The target is a peptidoglycan binding-like domain-containing protein from Streptomyces.

Target sequence: MLTGGTLVAALVLAGAPALATPQHSAAQPVRAVTHGSVDVCNFTKSRPTLKLGSSGSAVRQAQCYLNHSLTGRDLAVDGQFGPVTQQATLRFQQCAGIGVDGVVAAQTWSFLVFWGNSTAFVC

Starting nanobody binder, numbered sequentially: EVQLVESGGGLVQAGGSLRLSCAASGSISGVYLVGWYRQAPGKQRVVVASIESGGTTYYSNSVKGRFTISRDNAKNTVYLQMNSLKPEDTAVYYCWLMDLYSGEYWGQGTQVTVSS

The predicted pose of the binder on its target:
């Protein structure tokens, strides 16, 4: 389980099948890197709290980050925070090990910015 | 490449305090996020506290008001002051950082055990 201190891909191979691997979560860490200073999602820089029923450019921004952060995710970037967006938010939060409430507030925004601009998926 | 080494863990009675330290092998000035996760036995590893590059802090609801995260950029060290400790704070505590350019890094962990 504990595989800190390395990028961890190989270590996780040896010990992981019996427990959670997680990448940290440690699946090996293929180190997440970003596209430099350019944000891949460019709808707004605003970071309001988003939840079921929210709409607008900030919802588009979160949807864009979710698509870049989760394998197999292809949300319509429609600016409508519906049940599918909520479910993607919950999955993101679970995988990142942050508060799992389906609400995009300050912490979830910070993690979305990182993972959304990463060349790797959070899960 | 950044290596993170935690220290300061141990056994403490409920109501007591501990201070965790995390020494980084490289500069932490300007790093996007740095902080602490913890993993209790049989549980998922979850965030405890973090600091953004601009200085904004986050605390999970379970530790707000009891824990304080800080950093010393000159020493490339992150601290977690843990006060009013409870048995449910028992976990392995991991230092971690996210650099937008070079990625995510983890320490090896330090055990904190809070006895009742």
């Amino acid at each position: 389980m504990l595989t800190g201190g390395t990028l961890v891909a190989a270590l996780v191979l040896a010990g992981a099948p019996a427990l959670a691997t997680p990448q940290h979560s440690a699946a090996q860490p293929v180190r997440a890197v970003t596209h430099g200073s350019v944000d891949v999602c460019n709808f707004t820089k605003s970071r309001p709290t988003l939840k079921l029923g929210s709409s607008g450019s900030a919802v588009r921004q979160a949807q864009c980050y979710l698509n870049h952060s989760l394998t197999g995710r292809d949300l319509a970037v429609d600016g409508q925070f519906g049940p599918v967006t909520q479910q993607a938010t919950l999955r993101f939060q679970q995988c990142a090990g942050i508060g799992v409430d389906g609400v995009v507030a300050a912490q979830t925004w910070s993690f979305l910015v990182f993972w959304g601009n990463s060349t790797a998926f959070v899960c | 490449e950044v290596q993170l080494v935690e220290s300061g863990g141990g056994l403490v009675q409920a109501g007591g305090s501990l201070r965790l330290s995390c020494a980084a092998s490289g500069s932490i000035s300007g790093v996007y996020l740095v902080g602490w996760y913890r993993q209790a036995p049989g549980k998922q590893r979850v965030v405890v506290a973090s600091i953004e590059s601009g200085g904004t802090t986050y605390y999970s609801n379970s530790v707000k008001g009891r824990f304080t995260i800080s950093r010393d950029n000159a020493k490339n060290t992150v601290y977690l002051q843990m006060n009013s400790l409870k048995p449910e704070d028992t976990a392995v505590y991991y230092c971690w950082l996210m650099d937008l350019y070079s990625g995510e890094y983890w320490g090896q962990g330090t055990q904190v055990t809070v006895s009742s």

All structures and outcomes here are computed predictions, untested by experiment.

The binder's Glu52, in CDR2, hydrogen bonds to target Ser110. Is the binder worse after changing glutamate 52 to aspartate? No, it is predicted to bind better, and this mutant becomes the working design. The shorter Asp52 makes no steady contact, but the binder shifts, bringing its Tyr101 against target Gly36 and its Glu104 against target Phe114. The gain may come from that repositioning.

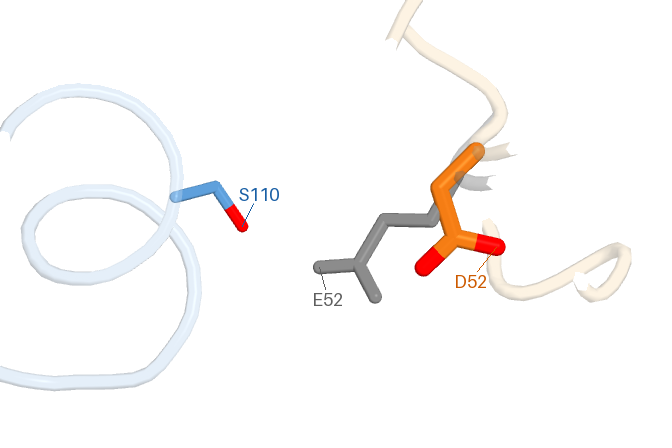
Glutamate 52 to aspartate beside target Ser110, with old side chains gray, new ones orange and target residues blue. In every panel, a dashed line is a polar contact in that particular model; the text follows the consensus of the predictions, so the two can differ.

In the binder's CDR3, Leu100 rests on target Phe114 and makes a backbone hydrogen bond to Thr34, while Gly103 pairs backbones with target Ala32. Say we change leucine 100 to tyrosine and glycine 103 to isoleucine: gain, loss or no real change? A large predicted loss. No reliable binding arrangement emerges, perhaps because the loop cannot accommodate the added bulk.

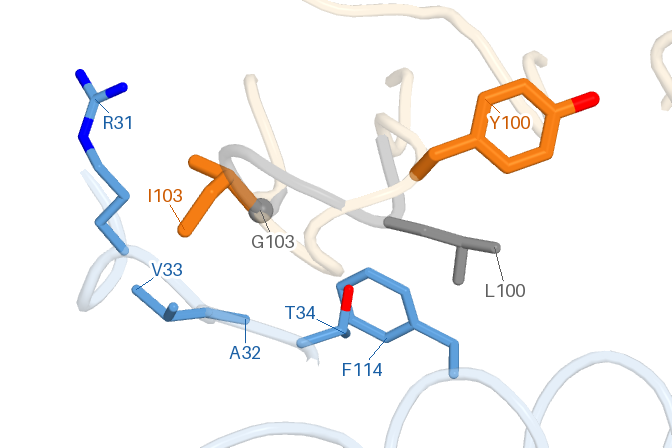
Leucine 100 to tyrosine and glycine 103 to isoleucine, overlaid on the earlier pose near target Ala32, Thr34 and Phe114.

The binder's Met98 and Glu104, also in CDR3, both lie against target Phe114 and Trp115, and Met98 reaches Phe111 too. If I change methionine 98 to alanine and glutamate 104 to isoleucine, does binding go down? Yes, it is predicted to drop sharply, with no dependable docking. Alanine probably leaves these aromatic rings uncovered, though either change could be responsible.

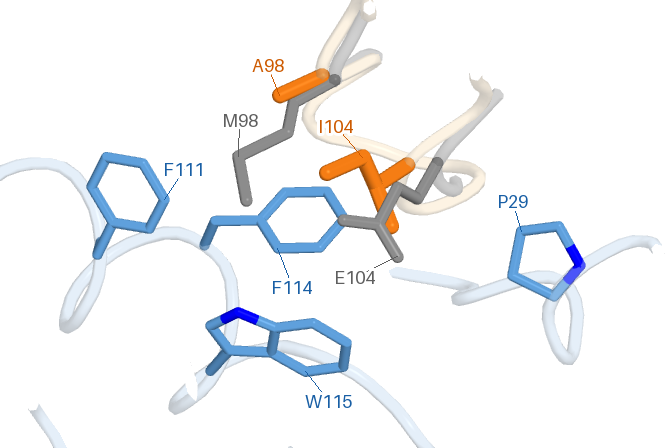
Methionine 98 to alanine and glutamate 104 to isoleucine, overlaid on the earlier pose near target Phe111, Phe114 and Trp115.

The binder's Leu33, in CDR1, contacts target Phe111, and its Asp99, in CDR3, grazes target Phe114. Is changing leucine 33 to methionine and aspartate 99 to isoleucine neutral? No, the predicted benefit is large, and this becomes the working design.

Both new residues touch what the old ones did. In the shifted pose, binder Leu100 meets target Val113 and binder Tyr101 trades target Gly36 for Ser37 and Asn117. Binder Glu1 loses a salt bridge to target Arg31, and Leu100 its bond to target Thr34. Removing a charge beside a hydrophobic surface may help, but so may methionine's flexibility.

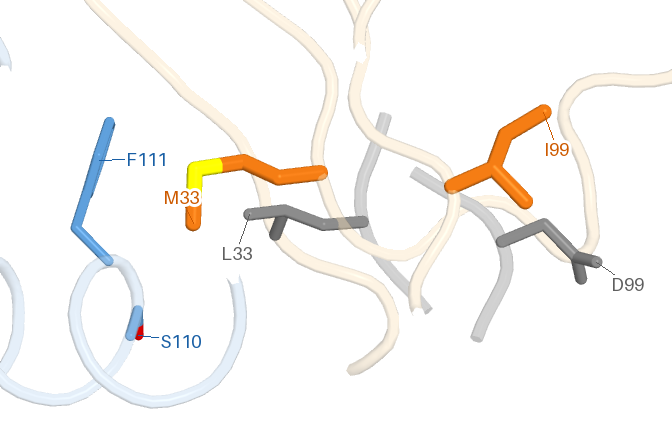
Leucine 33 to methionine and aspartate 99 to isoleucine, with target Ser110 and Phe111.

The binder's Tyr32, in CDR1, hydrogen bonds to the backbone of target Ser110 and lies against Ser110, Val113 and Phe114, while its Asp52 has no steady partner. Which way does affinity move on changing tyrosine 32 to histidine and aspartate 52 back to glutamate? Upward, by prediction, making this the working design.

His32 keeps the backbone bond and the Val113 and Phe114 contacts, and Glu52 regains target Ser110. Binder Met33 now touches Ser110 too, while binder Tyr101 adds target Gly36 and a bond to the Asp39 backbone. Since aspartate scored the earlier gain, the preferred acid may depend on its neighbors, or histidine may supply this improvement.

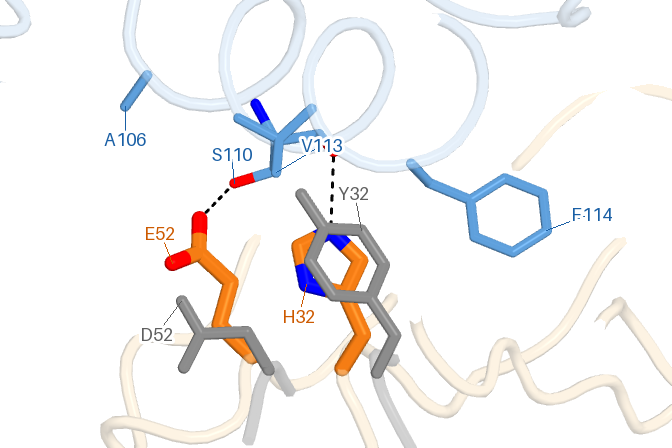
Tyrosine 32 to histidine and aspartate 52 to glutamate, with target Ser110, Val113 and Phe114.

The binder's Gly103 now only brushes target Phe114. Glycine 103 to proline: keep or toss? Toss; predicted binding worsens. Pro103 still brushes Phe114, and binder Leu100 gains that ring, but framework residues Gln44 and Val46 lose their hold on target Gln94 and Gly97. Proline may restrict a backbone that needs glycine's freedom.

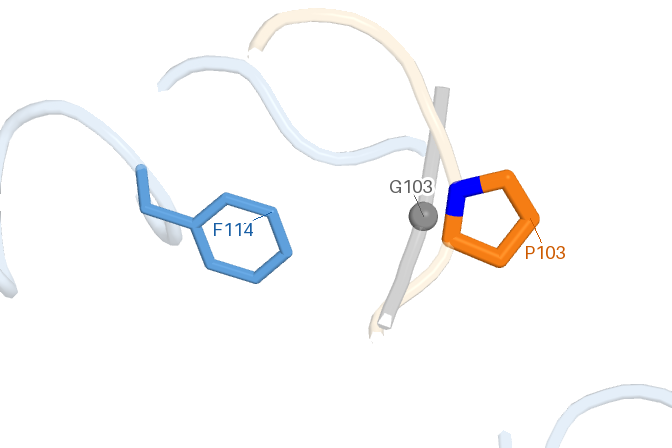
Glycine 103 to proline, with target Phe114.

Is the binder worse than the working design if that same lightly touching glycine 103 changes to tyrosine? Yes, it is predicted to bind far worse. Tyr103 finds no steady partner, and binder Tyr101 slips off target Gly36. A large ring here probably displaces the loop.

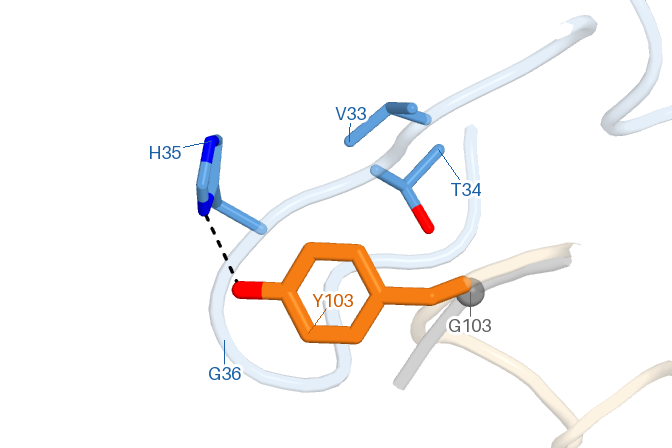
Glycine 103 to tyrosine near target Val33 to Gly36, with the old binder overlaid on the new pose.

The binder's Glu52 bonds to target Ser110. Say we change glutamate 52 to valine: gain, loss or no real change? A large computed loss. Val52 contacts target Phe111, but binder Val46, Tyr101 and Glu104 lose target Gly97, Gly36 and Phe114, respectively. Aspartate managed without the Ser110 bond, so polarity or charge may matter more than the bond itself.

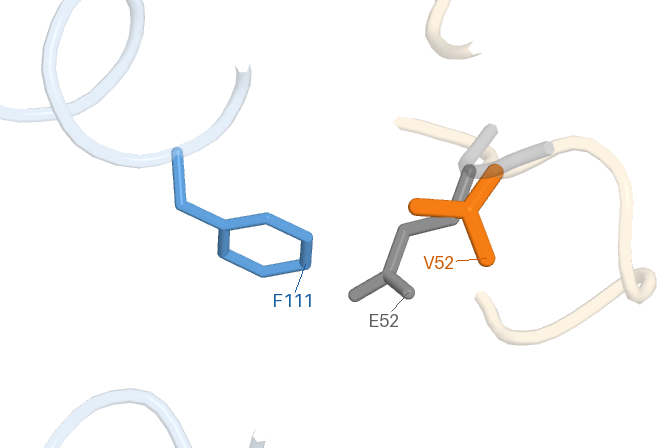
Glutamate 52 to valine near target Phe111, with the old binder overlaid on the new pose.

The binder's Ile99 grazes target Phe114, while its Tyr101 covers target Gly36 through Asp39 and Asn117 and bonds to the Asp39 backbone. If I change isoleucine 99 to valine and tyrosine 101 to phenylalanine, does binding go down? No, predicted binding holds steady, and the working design stays. Val99 still grazes Phe114, and Phe101 covers the same surface without the hydrogen bond, suggesting that the ring matters more than the hydroxyl.

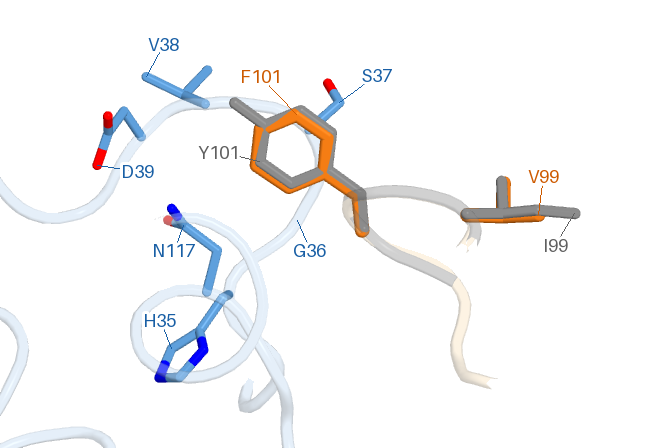
Isoleucine 99 to valine and tyrosine 101 to phenylalanine, with target His35 to Asp39 and Asn117.

Is changing the binder's glycine 103, at the edge of target Phe114, to tryptophan neutral? No, it is predicted to be highly detrimental. The mutant has no convincing placement on the target, consistent with there being little room for a side chain here.

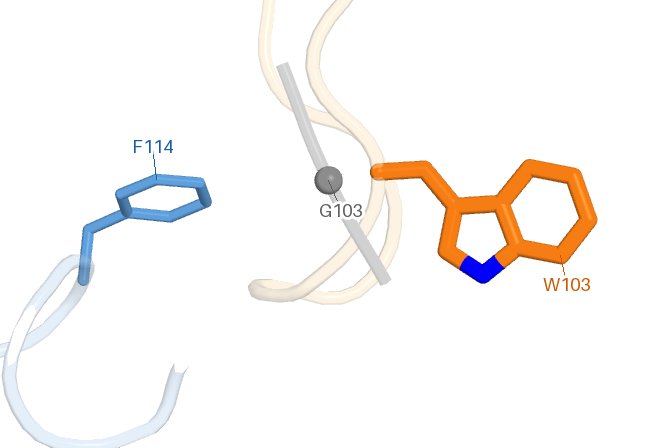
Glycine 103 to tryptophan, overlaid on the earlier pose near target Phe114.

With binder Glu52 bonded to target Ser110 and binder Gly103 skimming target Phe114, which way does affinity move on changing glutamate 52 to histidine and glycine 103 to isoleucine? Steeply downward, by prediction, with no reliable pose. Bulk at 103 could account for this alone, so we learn little about histidine at 52.

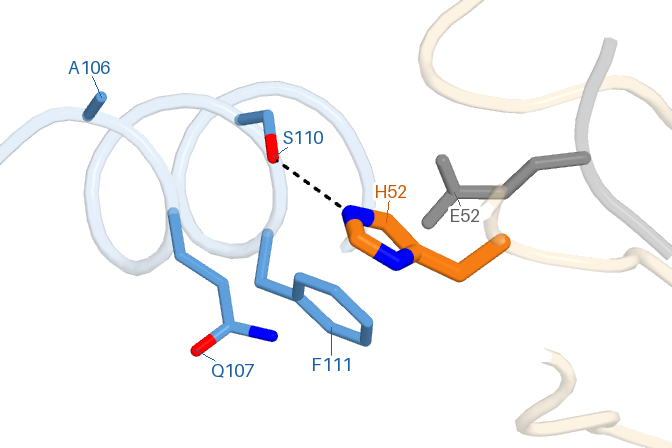
Glutamate 52 to histidine, with target Ala106, Gln107, Ser110 and Phe111.

The binder's Tyr101 spans target Gly36 through Asp39 and Asn117, whereas its Ser102 has no steady contact. Tyrosine 101 to asparagine with serine 102 to tryptophan: keep or toss? Toss; predicted binding is much worse. Asn101 just reaches target Val38 and Asn117, Trp102 finds no lasting partner, and binder Val46 and Met98 lose target Gly97 and Trp115. The missing ring at 101 is a likely cause, though tryptophan may contribute.

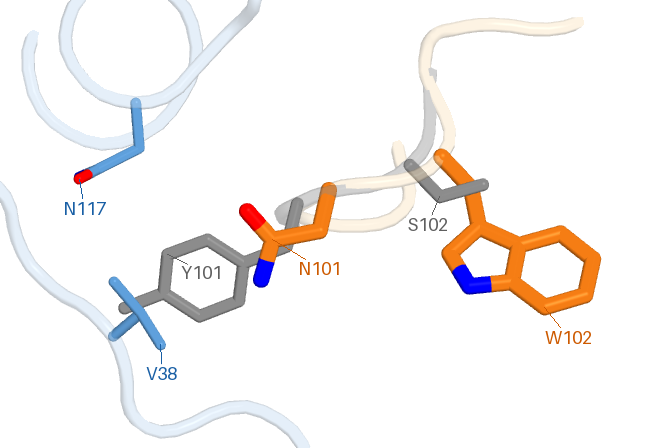
Tyrosine 101 to asparagine and serine 102 to tryptophan near target Val38 and Asn117, with the old binder overlaid on the new pose.

The binder's Ser102 and Gly103 offer only a slight touch on target Phe114 between them. Is the binder worse after changing serine 102 to isoleucine and glycine 103 to methionine? Yes, far worse in the prediction, which finds no trustworthy docking. Even a flexible side chain may be too much at 103, though Ile102 could share the blame.

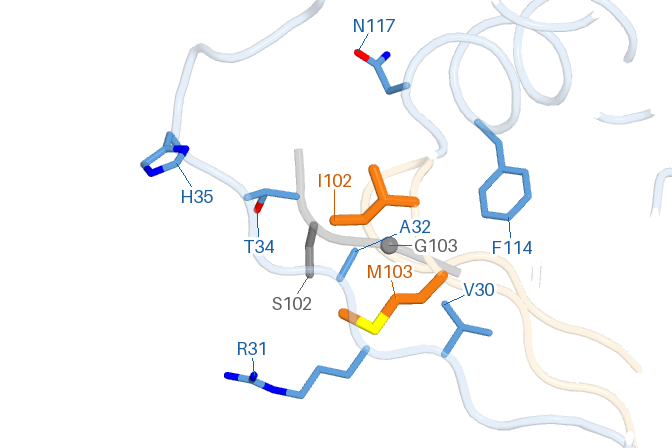
Serine 102 to isoleucine and glycine 103 to methionine, with target residues including Thr34, His35 and Phe114.

The binder's Tyr58, in CDR2, leans on target Gln107. Say we change tyrosine 58 to histidine: gain, loss or no real change? No real change is predicted, so the working design keeps tyrosine. His58 also leans on Gln107, suggesting that a smaller ring is enough.

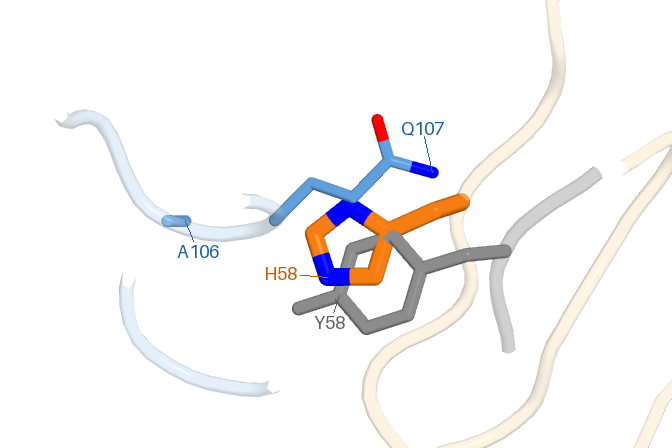
Tyrosine 58 to histidine, with target Ala106 and Gln107.

The binder's Tyr101 lies along target Gly36 through Asp39 and Asn117, and its Glu104 against target Phe114 and Trp115. If I change tyrosine 101 to aspartate and glutamate 104 to histidine, does binding go down? Yes, predicted binding falls steeply.

Asp101 merely skims target Thr34 and Gly36. His104 keeps Phe114 and pairs backbones with target Ala32, but loses Trp115. Binder Leu100 gains Phe114, while binder Met98 and Val46 lose Trp115 and Gly97. Removing the ring and placing an acid near target Asp39 may both hurt, although histidine's share is unknown.

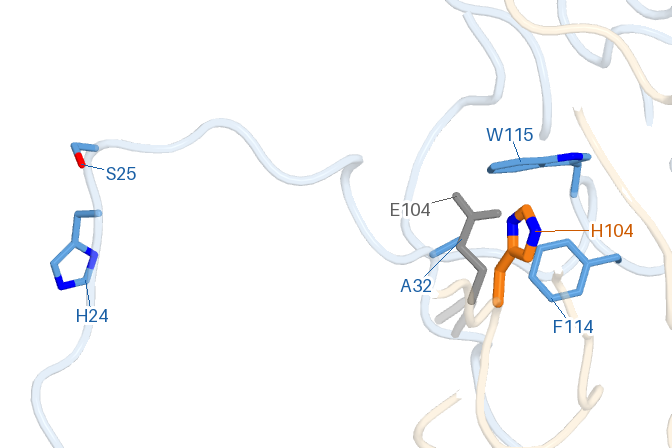
Glutamate 104 to histidine, with target Ala32, Phe114 and Trp115.

The binder's Ser102 has no steady target partner. Is changing serine 102 to asparagine neutral? Yes, by prediction, and serine stays. Asn102 likewise makes no lasting contact, so a small polar residue seems sufficient.

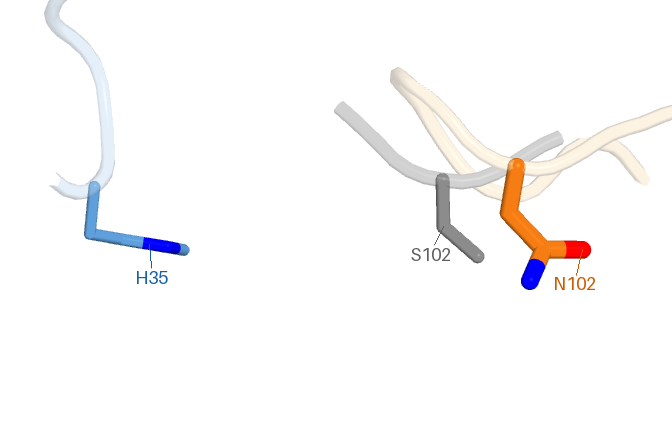
Serine 102 to asparagine, with target His35.

The binder's Leu100 sits against target Val113. Which way does affinity move on changing leucine 100 to methionine? Neither way appreciably, by prediction, and leucine stays. Met100 adds target Phe114 and Asn117, and binder His32 gains a bond to target Ser110. However, binder Met33 leaves Ser110 and binder Tyr101 loses its bond to target Asp39, so gains and losses may cancel.

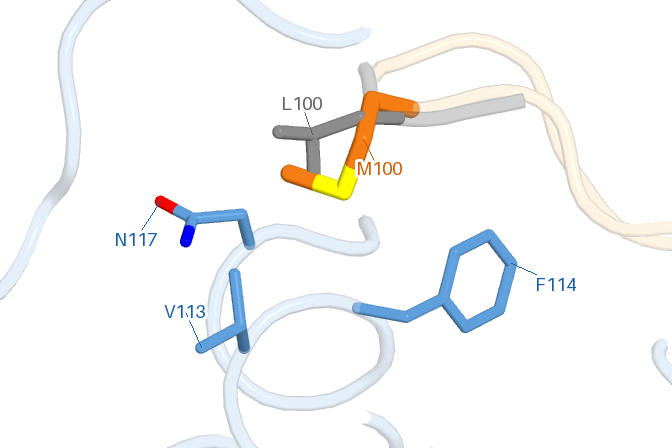
Leucine 100 to methionine, with target Val113, Phe114 and Asn117.

The binder's Trp96, at the base of CDR3, presses on target Phe111, while its Ser102 is free of steady contacts. Tryptophan 96 to leucine with serine 102 to glutamine: keep or toss? Toss; computed binding worsens. Neither new residue holds a target contact. Binder His32 gains a bond to target Ser110 and binder Tyr37 meets target Gly97, while binder Met33 leaves Ser110. Since the similar asparagine was tolerated at 102, losing the large ring against Phe111 is the likelier cause.

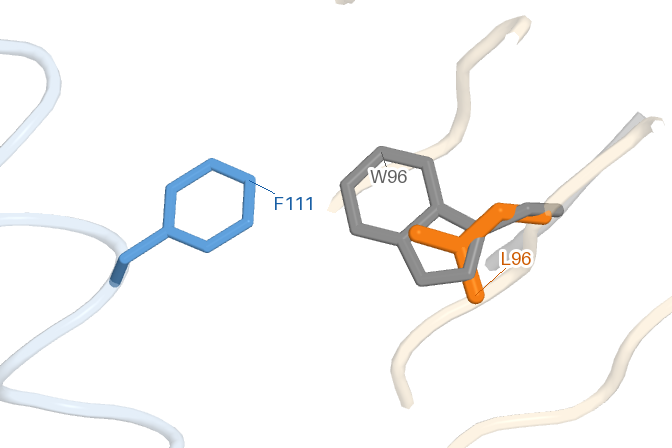
Tryptophan 96 to leucine, with target Phe111.

The best design overall is the fifth mutant, predicted to bind far better than the start. It carries His32, Met33 and Ile99, with the original Glu52 restored.

Its sequence: EVQLVESGGGLVQAGGSLRLSCAASGSISGVHMVGWYRQAPGKQRVVVASIESGGTTYYSNSVKGRFTISRDNAKNTVYLQMNSLKPEDTAVYYCWLMILYSGEYWGQGTQVTVSS

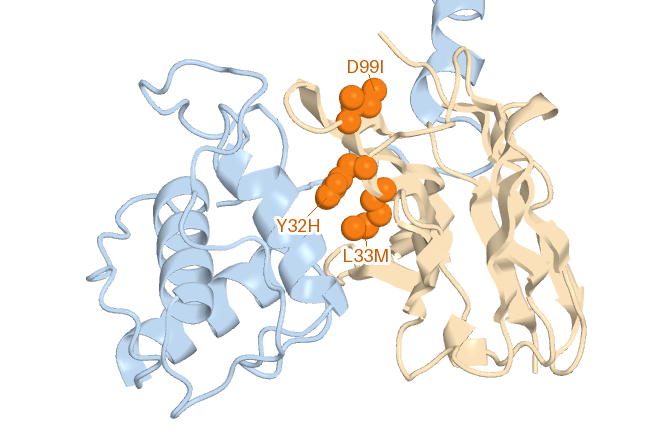
The final complex, with the target pale blue, the binder pale orange and side chains that differ from the start as orange spheres.

The predictions favor a binder that covers the target's helical hydrophobic patch of Phe111, Val113, Phe114 and Trp115. Binder Met33, Trp96, Met98 and Leu100 supply nonpolar surface there, flanked by His32 and Glu104. Position 101 appears to need an aromatic ring against target Gly36 through Asp39. An acid suits 52, near target Ser110, and tyrosine or histidine suits 58, against target Gln107. Isoleucine or valine fits 99, and a small polar residue fits 102. Framework residues Tyr37, Gln44, Val46 and Val47, never varied, hold target Gln94 and Ala96 through Ile98, partly by hydrogen bonds to the backbone.

Above all, the predictions favor keeping glycine at binder position 103, where every replacement tried accompanies a loss. They also disfavor valine at 52 and, less certainly because those changes come in pairs, small polar residues at 101 and shrinking Trp96 or Met98.